The target was an AlpA family transcriptional regulator, or possibly one domain of it, and the binder was a 122-residue nanobody.

Target sequence: MGYDGRVKRYLSITEAAERAGLSRNTVKAYVKVPGRFPKPDAKIGRVQGWLPQTIDSWMKQRSK

Starting nanobody: QVQLQESGGGLVQAGGSLRLSCAVSGSVSSIDFLGWYRQAPGKQREFVASIDRGGNTYYRDSVKGRFTISRDNAKNTVYLQMNSLKPEDTAVYYCNAANLARPRSDEPYDYWGQGTQVTVSS

The predicted pose of the binder on its target:
């Protein structure tokens, strides 16, 4: 079986905020309220990660 | 500007029901979330329920299955149906409207109603 060599790149909360054009504190506040920010795509213990496309899709839905 | 007017609070026995209403006026098309928070004496204000533009609903775990949020877009009104009420649901309930921050936009704001008292006696 071939391995394609790609590694999934999860954004930290700081990187997700930067990608969304929001302050880190704003995103931290949104994460605390259900539905205000996308659910993480990965979680290891307390560390949350988002795929770039998750953030991009979320921003697209909000821009209408 | 958004204005919020709550109604429907009162005194009810445990196991009873109440329906809260919140009339929303002003710049309603800009609202991302409508919802309810509550604050009991000596406690911090806590999230109860919300509904977003797409109609998705979100609940605090302790109220899931007992409380239902809904909205009537024609009346610009959001409702909280509260069933199977418990003494621990006693609080002032606040209607909330939120505009999320966007790049290069005006400041994001949460708008709040004046609150309506819900008292659940045992």

The target's site combined helical residues (Glu18, Thr26, Tyr30, Arg62) with loop residues (Gly21 to Ser23, Val33 to Arg36). Numbering is sequential along each chain, without an antibody scheme. All structures and outcomes here were predictions, untested by experiment. Each design was built on the running best, initially the starting nanobody, which could not be placed confidently on the target.

## Design 1: CDR2 and CDR3

Threonine in place of Ser50, leucine in place of Tyr58 and threonine in place of Arg102 were together predicted to reduce affinity. Neither version had a dependable pose, so contacts offered no explanation.

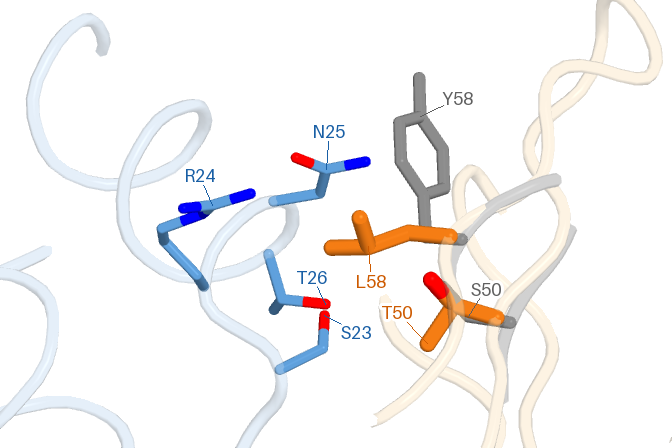
Leucine for Tyr58 and threonine for Ser50 (old side chains gray, new orange), with target Ser23 to Thr26 (blue) and the old binder laid onto the new pose. Each close-up shows one of several predicted models, with close polar atoms joined by dashes; the text goes by what most predictions agree on, which may be fewer bonds.

## Design 2: within CDR3

With phenylalanine in place of Leu100, glycine in place of Ala101 and arginine in place of Ser105, the nanobody ranked below the running best for predicted binding. Its placement remained too uncertain to interpret.

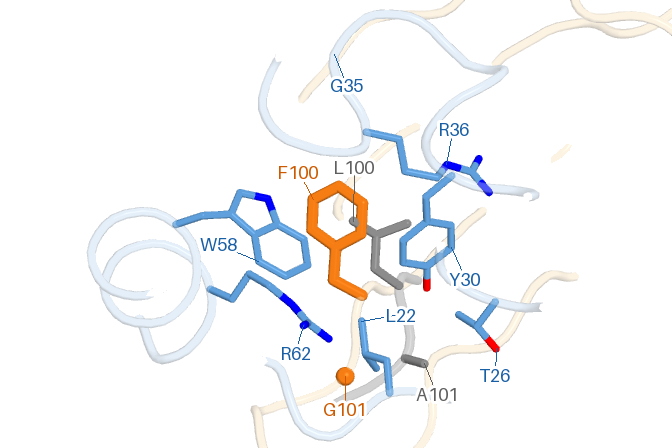
Phenylalanine for Leu100 and glycine for Ala101, with target Tyr30, Arg36 and Arg62.

## Design 3: positions 58, 98 and 102

Tryptophan in place of Tyr58 (CDR2), glycine in place of Ala98 and alanine in place of Arg102 (both CDR3) were expected to make a less potent binder. Again no reliable pose emerged, and the starting sequence was kept.

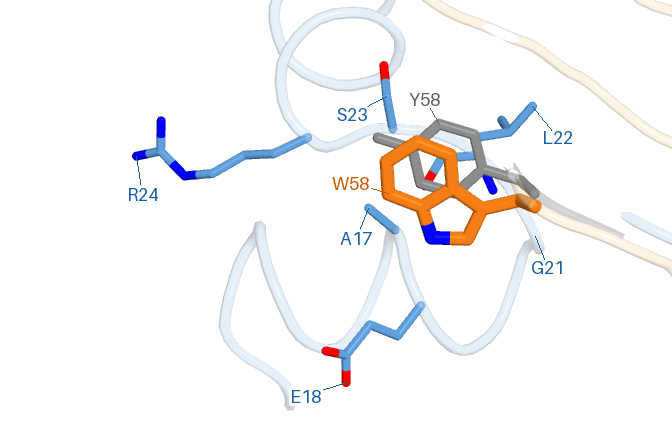
Tryptophan for Tyr58, with target Glu18 and Gly21 to Arg24, the old binder laid onto the new pose.

## Design 4: positions 99, 100 and 109

Glutamine in place of Asn99, methionine in place of Leu100 and lysine in place of Tyr109, all in CDR3, were predicted to enhance affinity. A pose now emerged, with Met100 lying against target Tyr30 and Arg36, while Gln99 and Lys109 made no consistent contact. Flexible, nonpolar methionine suits an aromatic ring and an arginine's hydrocarbon stem, but its contribution was not isolated. All three replacements were carried forward.

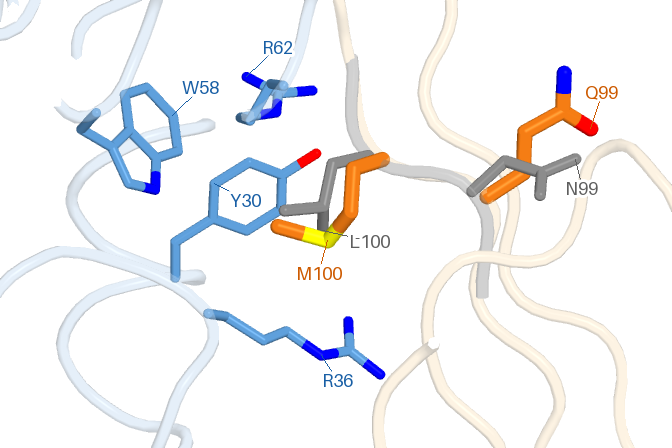
Methionine for Leu100 and glutamine for Asn99, with target Tyr30, Arg36 and Arg62.

## Design 5: position 108

With glycine in place of Pro108 in CDR3, the nanobody ranked far above the running best for predicted binding. Proline had only grazed target Thr26 and Tyr30, and glycine made no lasting contact. Elsewhere, binder Arg104 settled against target Gly21 and formed a hydrogen bond between their backbones. Removing proline's rigid ring probably let the loop fit the site better. Gly108 was retained.

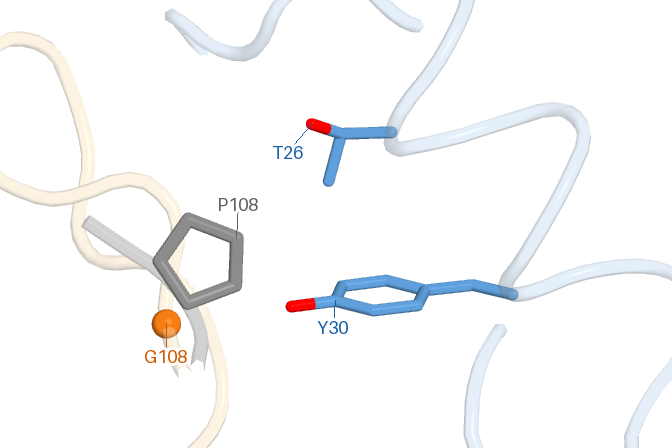
Glycine for Pro108, with target Thr26 and Tyr30.

## Design 6: position 96

Histidine in place of Asn96 in CDR3 was expected to lower potency. Asparagine had hydrogen-bonded to target Arg36, whereas histidine hardly reached it, and binder Arg104 lost its packing against target Gly21. The small amide probably met the arginine at a geometry the ring could not reproduce.

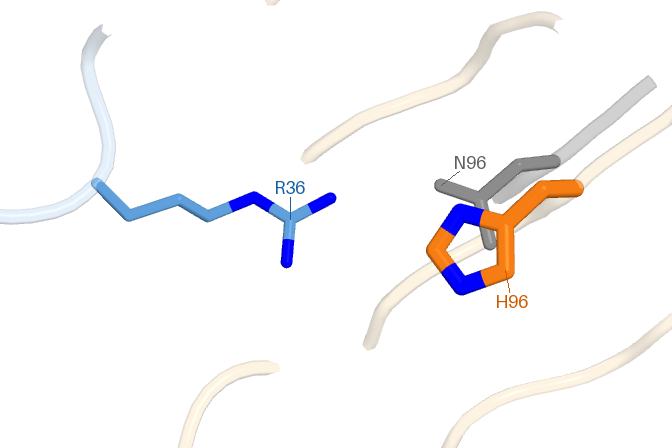
Histidine for Asn96, with target Arg36.

## Design 7: positions 58, 102 and 107

Arginine in place of Tyr58, isoleucine in place of Arg102 and tyrosine in place of Glu107 were predicted to reduce affinity sharply. Arg58 still rested on target Pro34 and Gly35, position 102 remained marginal, and neither residue at 107 held a contact. Binder Arg104 lost its packing against target Gly21. A flat ring may cover the proline and glycine better than arginine, though the cause was not isolated.

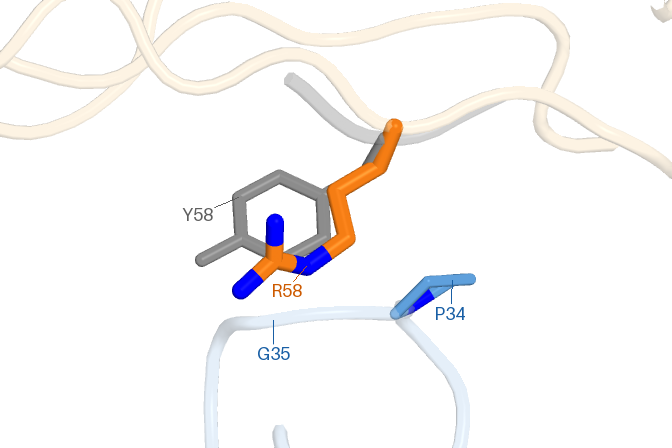
Arginine for Tyr58, with target Pro34 and Gly35.

## Design 8: positions 102 and 103

With tyrosine in place of Arg102 and threonine in place of Pro103, the nanobody outranked the running best for predicted binding. Arg102 had only brushed target Gly21, Leu22 and Arg62, whereas tyrosine lay against Arg62. An aromatic ring can pair with arginine without charge repulsion, which may have helped. Position 103 stayed peripheral, while binder Arg104 shifted its packing from target Gly21 to Leu22 and Ser23. Both replacements were carried forward.

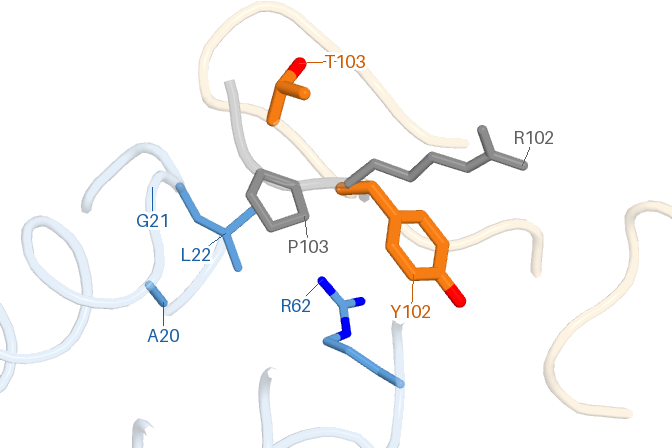
Tyrosine for Arg102 and threonine for Pro103, with target Gly21, Leu22 and Arg62.

## Design 9: CDR1 and CDR3

Glutamine in place of Phe33 and aspartate in place of Thr103 were expected to make the binder much less potent. Phenylalanine had covered target Gly35 and Arg36. Glutamine hydrogen-bonded to the Gly35 backbone and to Arg36, but packed only against the latter, and position 103 remained at the margin. The new bonds may not have repaid the lost aromatic surface.

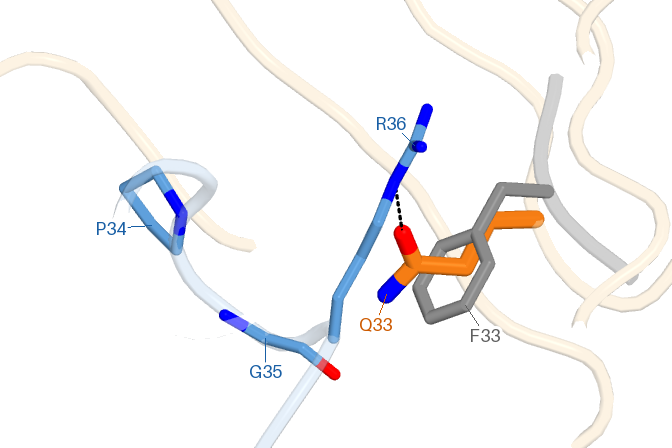
Glutamine for Phe33, with target Pro34, Gly35 and Arg36.

## Design 10: positions 100, 103 and 104

Leucine in place of Met100, arginine in place of Thr103 and isoleucine in place of Arg104 were predicted to be strongly affinity-reducing. All three kept their predecessors' contacts, including the backbone bond from position 104 to target Gly21, so the contacts left the loss unexplained.

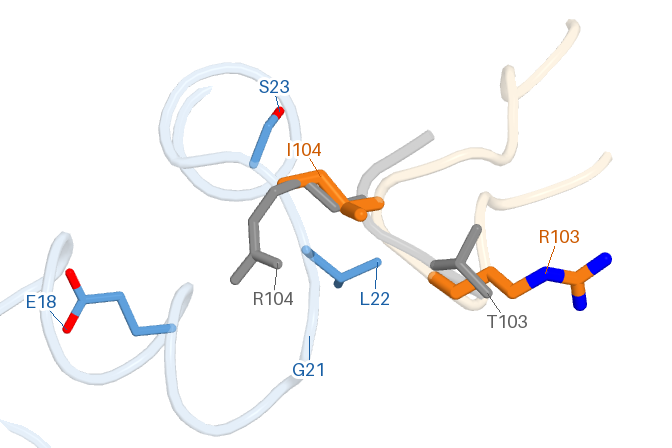
Isoleucine for Arg104 and arginine for Thr103, with target Glu18 and Gly21 to Ser23.

## Design 11: CDR1 and CDR2

With tyrosine in place of Phe33 and isoleucine in place of Tyr58, predicted binding fell far below that of the running best. The original rings had together covered target Pro34 to Arg36, but the new design had no trustworthy pose. Either the added hydroxyl or the lost ring could have disturbed that fit.

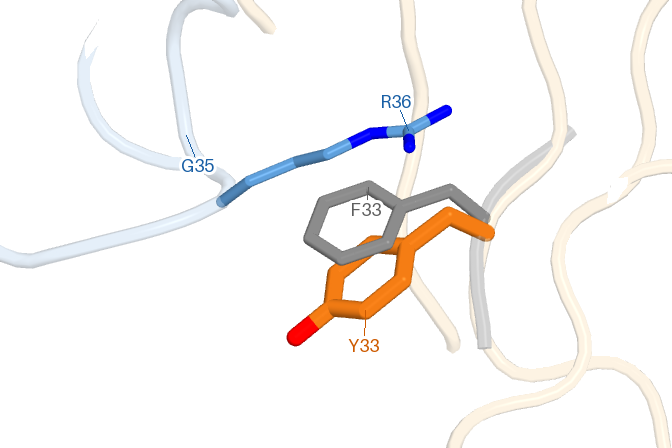
Tyrosine for Phe33, with target Gly35 and Arg36, the variant laid onto the earlier pose.

## Design 12: positions 50, 96 and 102

Aspartate in place of Ser50, aspartate in place of Asn96 and tryptophan in place of Tyr102 were expected to cut potency severely. The original residues had respectively skimmed target Pro34, hydrogen-bonded to Arg36 and leaned on Arg62. The new design could not be placed reliably, leaving the cause unresolved.

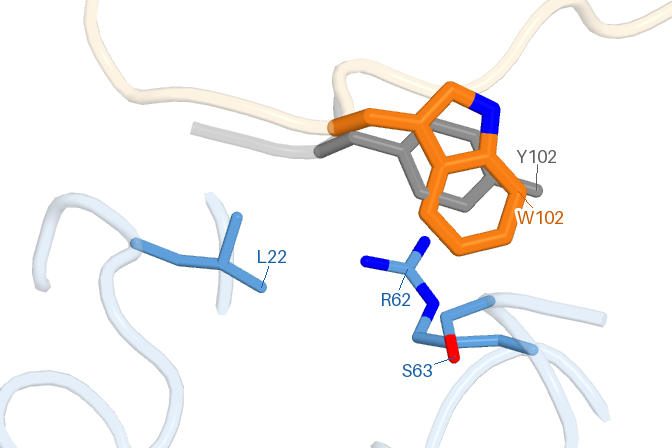
Tryptophan for Tyr102, with target Leu22, Arg62 and Ser63, the variant laid onto the earlier pose.

## Design 13: positions 58 and 104

Arginine in place of Tyr58 and leucine in place of Arg104 were predicted to reduce affinity greatly. Both kept the earlier contacts, and Leu104 added packing against target Gly21, but binder framework residue Phe47 lost its hold on target Val33. Arg58 may have unsettled that patch, although its effect could not be separated from leucine's.

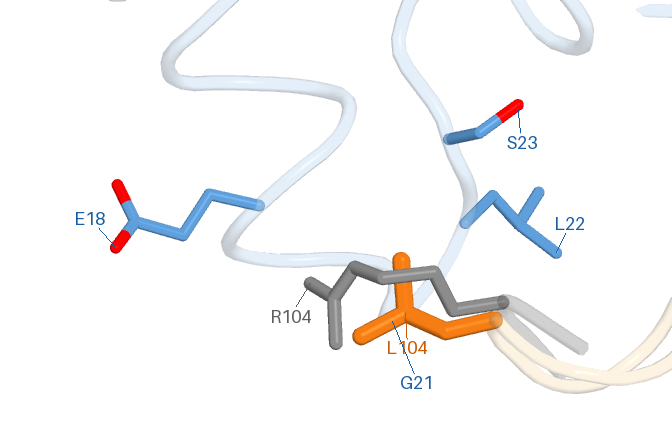
Leucine for Arg104, with target Glu18 and Gly21 to Ser23.

## Design 14: positions 102 and 104

With leucine in place of Tyr102 and glutamine in place of Arg104, the nanobody ranked below the running best for predicted binding. Leucine made only glancing contact with target Arg62, consistent with a preference for tyrosine's flat ring. Gln104 kept the backbone bond but packed against target Gly21 and Leu22 instead of Leu22 and Ser23.

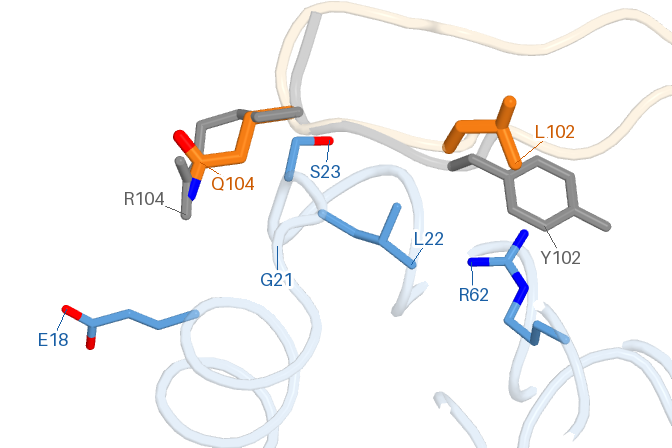
Glutamine for Arg104 and leucine for Tyr102, with target Gly21 to Ser23 and Arg62.

## Design 15: position 110

Leucine in place of Asp110 in CDR3 was expected to make the binder far less potent. Aspartate had formed a salt bridge with target Arg36. Leucine found no stable partner and the pose shifted, suggesting that the charge pair had anchored the nanobody.

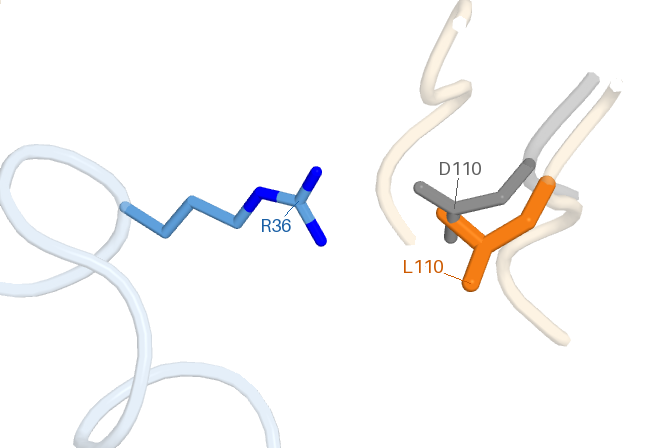
Leucine for Asp110, with target Arg36.

## Design 16: positions 96 and 101

Aspartate in place of Asn96 and proline in place of Ala101 were predicted to reduce affinity markedly. Asp96 turned the hydrogen bond with target Arg36 into a salt bridge. Pro101 kept the backbone bonds to target Tyr30 and Arg62 and added packing against Thr26 and Tyr30. These apparent gains did not explain the result. Loop strain or a second negative charge near binder Asp110 might have outweighed them.

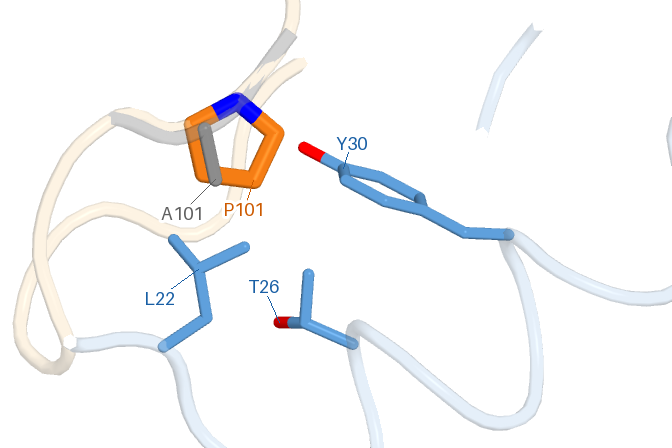
Proline for Ala101, with target Leu22, Thr26 and Tyr30.

## Design 17: positions 101, 102 and 104

With glycine in place of Ala101, arginine in place of Tyr102 and glycine in place of Arg104, the nanobody ranked far below the running best for predicted binding. Gly101 lost the bond to target Tyr30. Arg102 hydrogen-bonded to the backbone of target Arg62 but brought like charges together, and Gly104 gave up both backbone bond and packing. New contacts, from binder Met100 to target Trp58 and from binder Glu107 to target Ser23 and Thr26, apparently did not compensate.

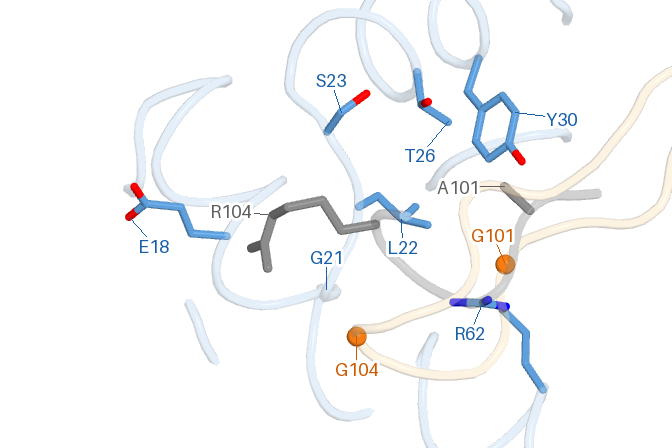
Glycine for both Ala101 and Arg104, with target Gly21 to Ser23, Tyr30 and Arg62.

## The resulting nanobody

Design 8 was the best overall, carrying Gln99, Met100, Tyr102, Thr103, Gly108 and Lys109. Its predicted binding far exceeded that of the start, with moderate confidence in the interface.

Final sequence: QVQLQESGGGLVQAGGSLRLSCAVSGSVSSIDFLGWYRQAPGKQREFVASIDRGGNTYYRDSVKGRFTISRDNAKNTVYLQMNSLKPEDTAVYYCNAAQMAYTRSDEGKDYWGQGTQVTVSS

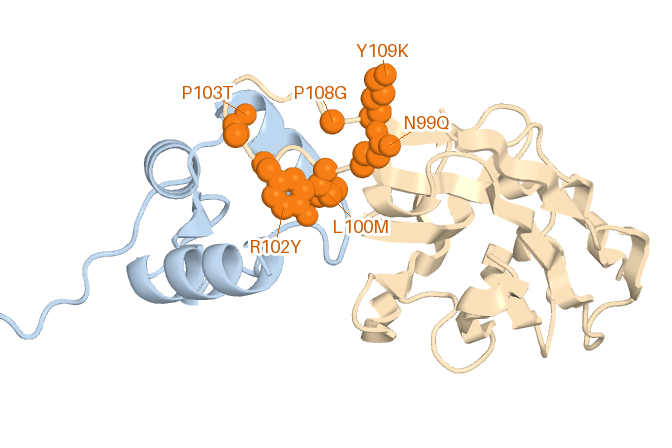
The final complex, with the target pale blue, the binder pale orange and the changed side chains as orange spheres.

## What the target wanted

The predictions favored a binder that surrounded target Arg36, with an acidic side chain at 110, a small neutral amide at 96 and nonpolar packing from Phe33 and Met100. Aromatic Phe33, Phe47 and Tyr58 covered the target's Val33 to Arg36 loop. In CDR3, the Ala101 backbone bonded to target Tyr30 and Arg62, Tyr102 lay against Arg62, and Arg104 held target Gly21 to Ser23. Flexible glycine was preferred to proline at 108.

Single replacements argued against removing the charge at 110 or putting histidine at 96. Combined replacements argued, less directly, against changing Phe33, Tyr58, Ala101 or Arg104, against aspartate at 96, and against positive charge beside target Arg62. Extra contacts alone did not ensure better predicted binding.